Designing a minibinder against a toluene-4-monooxygenase electron transfer component

The starting design is a 76-residue minibinder that the modelling cannot place reliably on its target, the toluene-4-monooxygenase electron transfer component from Flavobacteriaceae. All structures and effects described here come from computation, and none has been measured in the lab.

Target sequence: MGFTFPYRVKILEKKYLNHNVIRFLIEKPYGYVHKPGQAMELSIDKPGYELAIAPFTITNLNGDPYLELIVKINPEVNSLTYGLSVLAIGETLQITEPWDSYNYKGPGVFIAGGTGITPFLPILKELQAKGGNLIKEHMLLYGNRTQADILFQRKLGKVFGKNCIHILSRSKSPDSVFGRINIDILKQYINDLHQQFYICGPRHFESEISKQLVSLGVKGARIQTGYKF

Starting binder: MEIDLEVVDESFFPFPRAARAFVEARPDADLEVTGEEVILTAASGRELRIPRKAVRGVRYRDTREPGAPERYIPLQ

The predicted pose of the binder on its target:
Amino acid sequence: MGFTFPYRVKILEKKYLNHNVIRFLIEKPYGYVHKPGQAMELSIDKPGYELAIAPFTITNLNGDPYLELIVKINPEVNSLTYGLSVLAIGETLQITEPWDSYNYKGPGVFIAGGTGITPFLPILKELQAKGGNLIKEHMLLYGNRTQADILFQRKLGKVFGKNCIHILSRSKSPDSVFGRINIDILKQYINDLHQQFYICGPRHFESEISKQLVSLGVKGARIQTGYKF
Amino acid sequence: MEIDLEVVDESFFPFPRAARAFVEARPDADLEVTGEEVILTAASGRELRIPRKAVRGVRYRDTREPGAPERYIPLQ
Repeated sequence: MGFTFPYRVKILEKKYLNHNVIRFLIEKPYGYVHKPGQAMELSIDKPGYELAIAPFTITNLNGDPYLELIVKINPEVNSLTYGLSVLAIGETLQITEPWDSYNYKGPGVFIAGGTGITPFLPILKELQAKGGNLIKEHMLLYGNRTQADILFQRKLGKVFGKNCIHILSRSKSPDSVFGRINIDILKQYINDLHQQFYICGPRHFESEISKQLVSLGVKGARIQTGYKF
Repeated sequence: MEIDLEVVDESFFPFPRAARAFVEARPDADLEVTGEEVILTAASGRELRIPRKAVRGVRYRDTREPGAPERYIPLQ
């Protein structure tokens, strides 16, 4: 028969969050269990996608009867995510078991670029569900091009309050910092080098910020990036 | 089983990861290589099929047998 992943799942819901980011709800396979910070490999269950496979974060909690994905669309018509953007509700995807991309190890700073916020979303949902004052021990540095690119701005503001710092590289706003997350931004907002640092974004974003944190004296064991082979 | 897929191009990196996840979740997985596919199958009937053309070779060890040797199947 051809290419097959362990699980075939239908698209249940599909909604644009902004001009190029789509939220998908998909079927959750019976007995499928996941934890905050996990991702899965995904492909489209159609001819021509046999070599098109990519990882996506599972952005919701295990108690839900579905899996949630948040996908940035590459406009190249041959890309996997373009293919996802043109699929209808009820069409089938193929997915794998989840695997550990991030492991929450305690309070610290989340540093995200664009859809790099996605692995942190279920971690934040779980922290909120536990209650108490834990969330005040966390900070978010969130880099985007413009205000229109910010995902979940209102929800993140409720979670972090003044500990949510938006850094915009292509627009100025009274409620944001103009620029990119760089050594000067890190020095300005980070005053405890012994906390945890969770970095997610494009590979260059992760590597540059990791290097800058190490140059400030952060130990490598305190730094997590999501991308591994 | 322990498994490592050598892919023909690094853009296929998700296939080795999918194979490892499959066998880690399923200790009874069996490996078959056909003219078109690398196939992992569990006793439950669950399967992972990976296009042969994405894979340069398959390195595996049967961890159900103590001291089992690592084996290699070249595919290209």

Each variant is built on the current lead, meaning the best design so far, and compared with it. Edits are always in the binder.

1. R17Y decreases predicted affinity. It replaces a flexible, positively charged side chain in the first helix with a neutral aromatic ring. Neither version docks convincingly, so the loss cannot be traced to a particular contact, and the starting design remains the current lead.

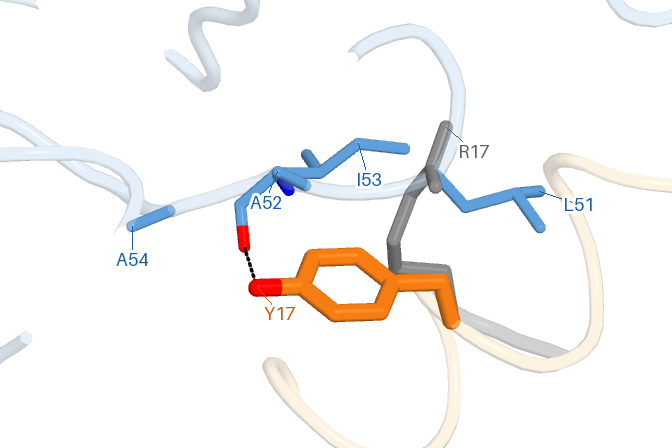
R17Y near target L51, A52, I53 and A54, with the old binder overlaid on the new pose, the old side chain gray, the new one orange and target residues blue. Here and below, any dashes link polar atoms that lie close in one sampled model; the text follows the consensus of the predictions, so the two can differ.

2. With F12E, predicted affinity decreases. A hydrophobic ring in the loop before the first helix gives way to a carboxylate, which is much costlier to bury. Whether burial matters here is unclear without a dependable pose. F12 stays.

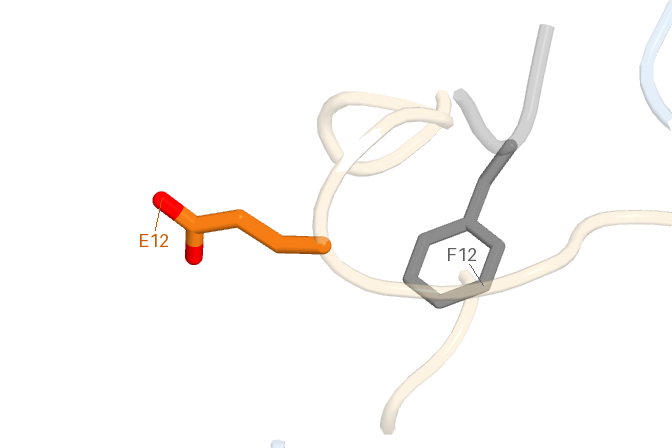
F12E with the old binder overlaid on the new pose and no target residue close enough to draw.

3. F15Y+E37R lowers predicted affinity. One edit adds a hydroxyl to a ring in the first helix, and the other reverses a charge in the third strand. The placement is still uncertain and their effects cannot be separated. Both are dropped.

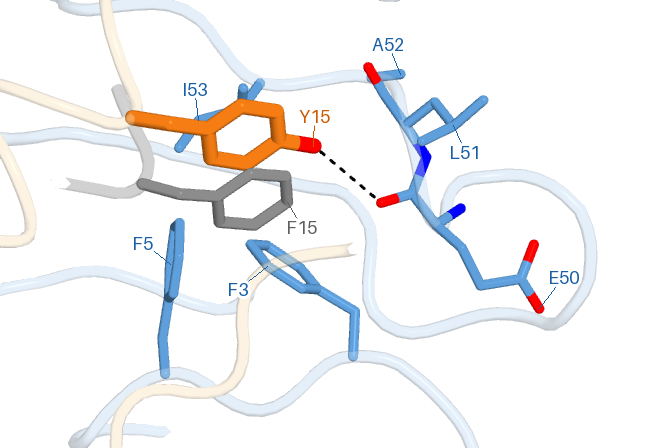
F15Y with target F3, F5, L51 and I53 among the surrounding residues.

4. F13Y leaves predicted affinity about the same. Tyrosine preserves the aromatic ring at this first-helix position, which may be why it is tolerated. No trustworthy binding geometry emerges, and the edit is not kept.

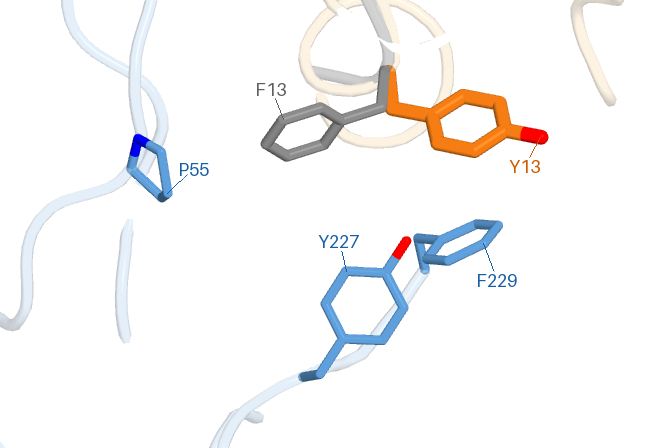
F13Y alongside target P55, Y227 and F229.

5. Predicted affinity falls with F12M+R49S. The loop ring becomes a flexible hydrophobic chain, while a long, charged residue in the fourth strand becomes small and polar. Either could be responsible, and there are no reliable contacts to consult. The current lead is unchanged.

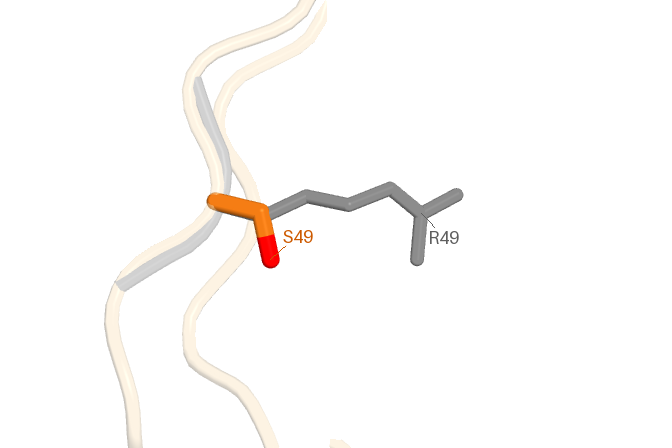
R49S with the old binder overlaid on the new pose and no target residue within drawing range.

6. R17N+P51F makes little difference to predicted affinity. The first helix loses a positive charge and the fourth strand trades proline for a large aromatic residue. The edits could each be neutral or could offset each other. Docking remains unresolved, and neither is carried forward.

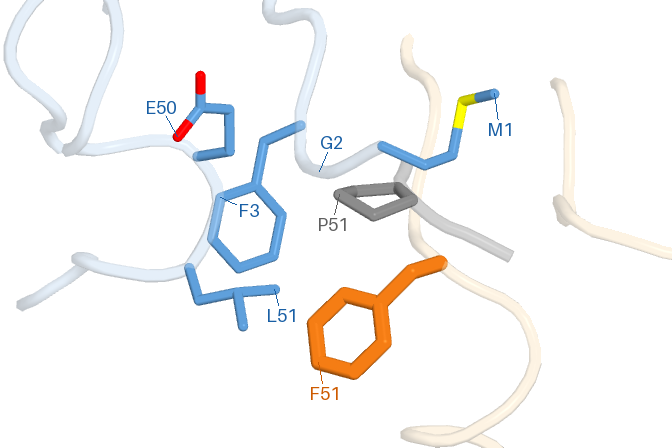
P51F with target M1, G2, F3, E50 and L51.

7. E47S decreases predicted affinity. It shortens a side chain in the fourth strand and removes its negative charge, but the pose is too uncertain to show why that hurts. The starting design is still the current lead.

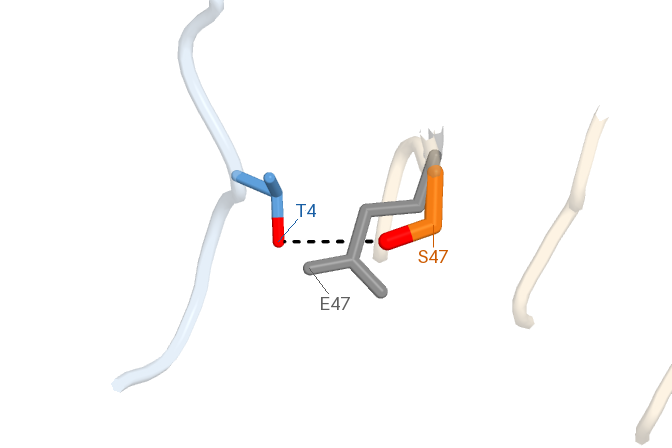
E47S near target T4, with the old binder overlaid on the new pose.

8. R26H brings a large increase in predicted affinity. The binder now takes up a well-defined position, with H26, in the loop after the first helix, hydrogen bonding to target E97. Arginine might look like the natural partner for a glutamate, but histidine is shorter and less flexible, and may present its donor at a more suitable distance. That is an inference, since R26 has no reliable pose for comparison. This variant becomes the current lead.

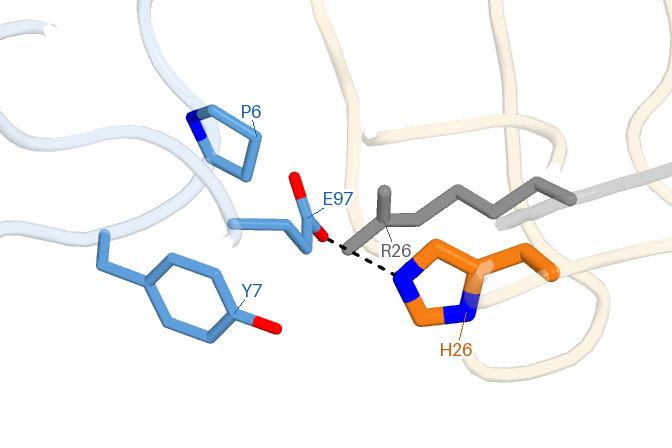
R26H with target P6, Y7 and E97.

9. Adding S11K increases predicted affinity. Neither serine nor lysine at this loop position holds a lasting contact with the target, and the neighbouring binder F12 loses its packing against target L51. The contacts therefore do not explain the gain, though altered loop shape or longer-range electrostatics could contribute. The current lead now carries S11K+R26H.

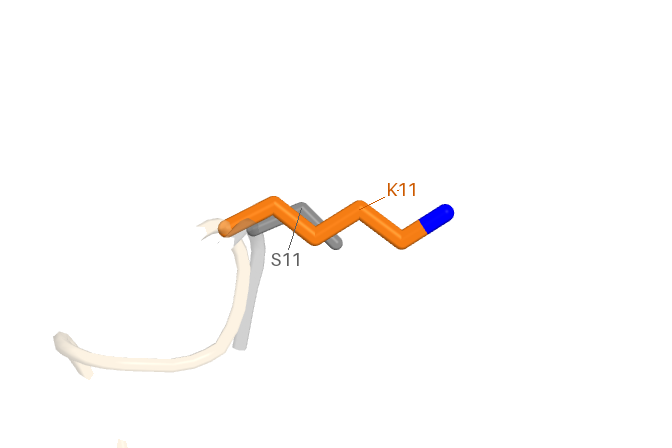
S11K, with no target residue near enough to be shown.

10. R17K+A25K sharply decreases predicted affinity. In the current lead, binder R17 forms a salt bridge with target E41 and lies against target W99, while binder A25, further along the same helix, rests on target E97. After the edits the binder can no longer be placed with confidence. Lysine keeps the charge at 17 but lacks the flat guanidinium group that suits both a carboxylate and an aromatic ring, and at 25 it may be too long. Either edit could account for the loss, and both are discarded.

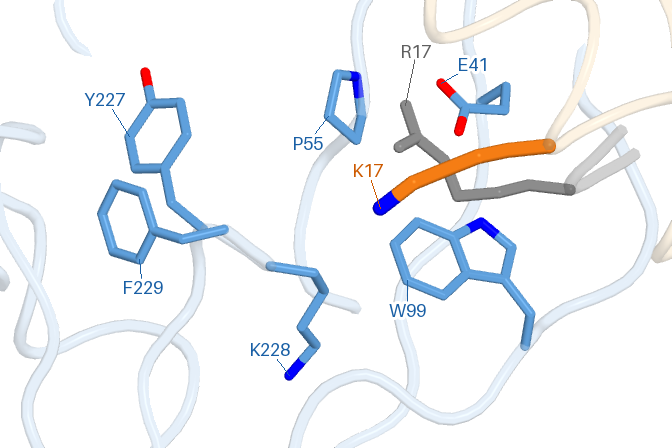
R17K with target residues including E41, P55, W99 and F229.

11. With F22Y+R49M, predicted affinity drops steeply. Binder F22, in the first helix, normally sits against target P6 and E97. Binder R49 packs against target T4 and shares a backbone-to-backbone hydrogen bond with it. The variant has no dependable pose. The added hydroxyl may fit poorly, or methionine may disturb the strand's fit even though its backbone can still hydrogen bond. The two are not separated here, and the current lead stands.

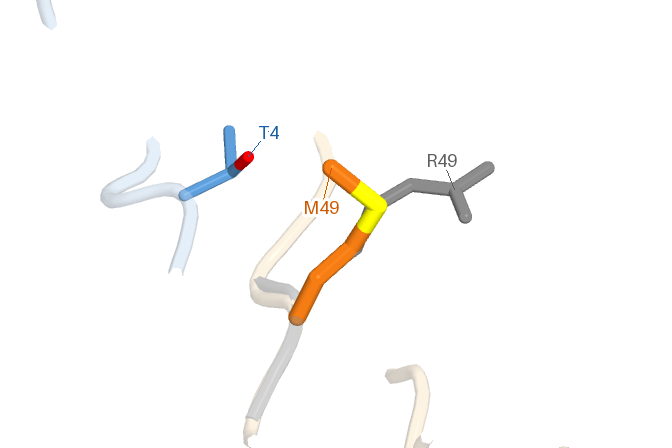
R49M beside target T4, with the variant overlaid on the earlier design's pose.

12. F15L+A21R causes a large decrease in predicted affinity. At binder position 15, leucine keeps the contacts with target F3 and I53 but loses target F5. At 21, alanine touches target E97 and W99, whereas arginine keeps W99, gives up E97 and hydrogen bonds to the backbone of target P98. Elsewhere, binder F12 gains target F3 and L51, and binder F13 gains target P55, while binder A18, L48 and P51 lose target T96, P6 and M1, respectively. The bulky arginine may be shifting the helix, although it is not tested alone. A new hydrogen bond does not guarantee a better interface, and the pair is set aside.

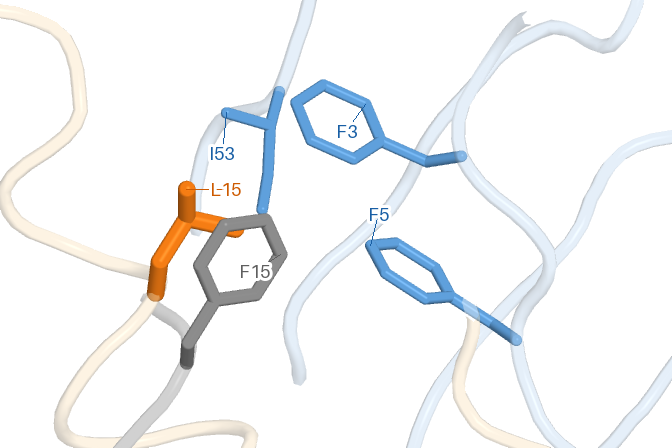
F15L with target F3, F5 and I53.

13. Predicted affinity decreases greatly with F12A+R17P. The first edit removes a ring that contacts target M1, and the second removes the arginine that engages target E41 and W99. Proline also lacks a backbone NH and could distort the helix. The pose becomes unreliable, with no way to divide the blame, so neither edit is retained.

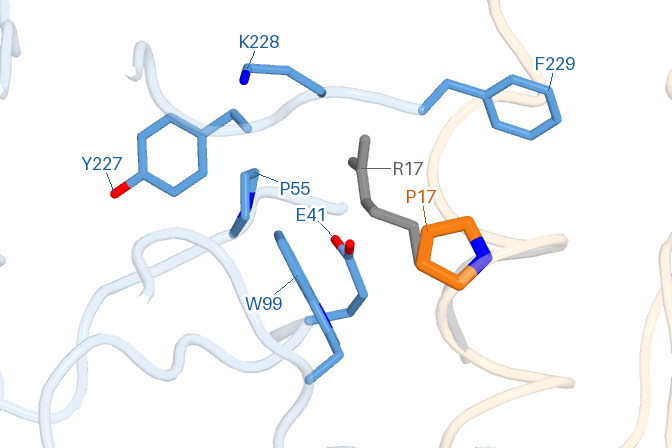
R17P near target E41, P55, W99 and F229, with the variant overlaid on the earlier design's pose.

14. A54L decreases predicted affinity. This loop alanine only grazes target M1, and leucine makes similarly marginal contact with target L51. Meanwhile, binder L48 loses target P6, and binder P51 and K53 both lose target M1. The extra bulk seems to unsettle nearby packing while adding little of its own. A54 stays.

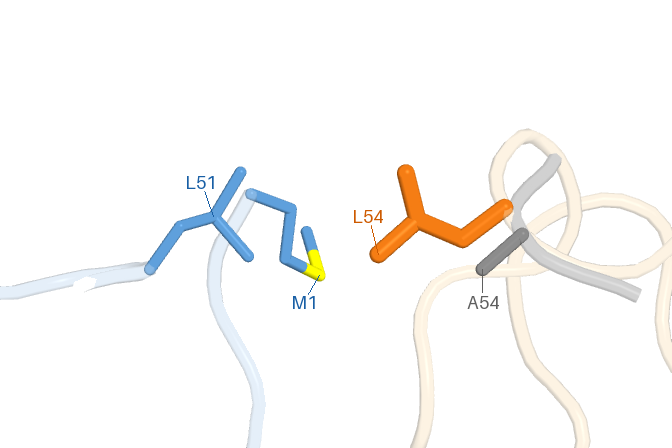
A54L with target M1 and L51.

15. F15L+P16V increases predicted affinity. Binder L15 again keeps target F3 and I53 while losing F5, and V16 makes no persistent contact where proline touched target F229. Binder F12 gains packing with target F3 and L51, as does binder R17 with target E41. Binder A21, L48 and K53 lose target W99, P6 and M1, respectively. Replacing proline may let the early part of the helix settle differently. Variant 12 shares F15L, so the accompanying edit evidently matters, but neither edit here can take sole credit. Both are kept.

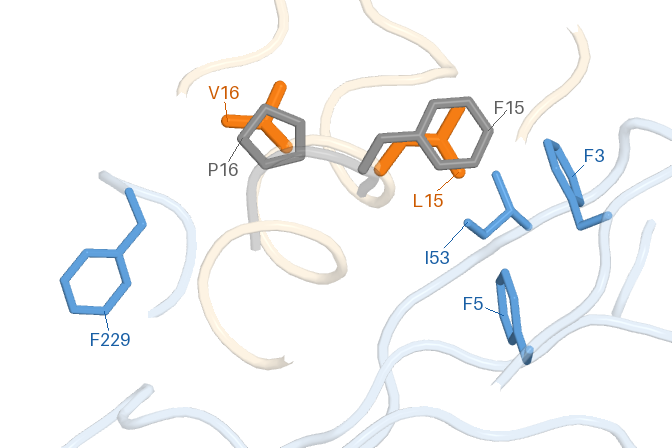
F15L+P16V with target F3, F5, I53 and F229.

The best design overall is variant 15, which carries S11K+F15L+P16V+R26H. It has a confidently modelled interface and far higher predicted affinity than the start.

Final binder: MEIDLEVVDEKFFPLVRAARAFVEAHPDADLEVTGEEVILTAASGRELRIPRKAVRGVRYRDTREPGAPERYIPLQ

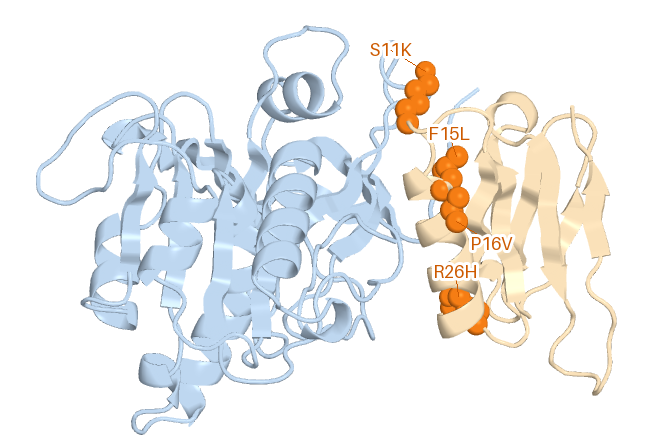
The whole final complex, with the target pale blue, the binder pale orange and side chains that differ from the start as orange spheres.

For this target, the predictions favor a mostly nonpolar helix face with a few well-placed polar groups in and beside it. Histidine at binder position 26, hydrogen bonded to target E97, has the strongest single-edit support. Lysine at 11 is also favored, despite having no stable contact. Arginine suits 17, where it pairs with target E41 and leans on W99. Hydrophobic binder residues F12, P14 and L15 together cover target F3, L51 and I53, and binder F22 meets target P6. Small alanines at 18, 21 and 25 fit close to target T96 and E97, and valine at 16 is favored in combination with L15.

The fourth strand supplies the other main surface. Binder R46 hydrogen bonds to the backbone of target P6 and touches Y7, binder L48 contacts target F5, and binder R49 pairs its backbone with target T4. Compact binder P51 nestles against target M1, G2, F3 and L51.

The predictions argue against extra bulk at binder position 54. With less certainty, because the edits come in pairs, they also discourage long charged residues at 21 or 25 and replacing F12, R17, F22 or R49, even with a residue that looks conservative.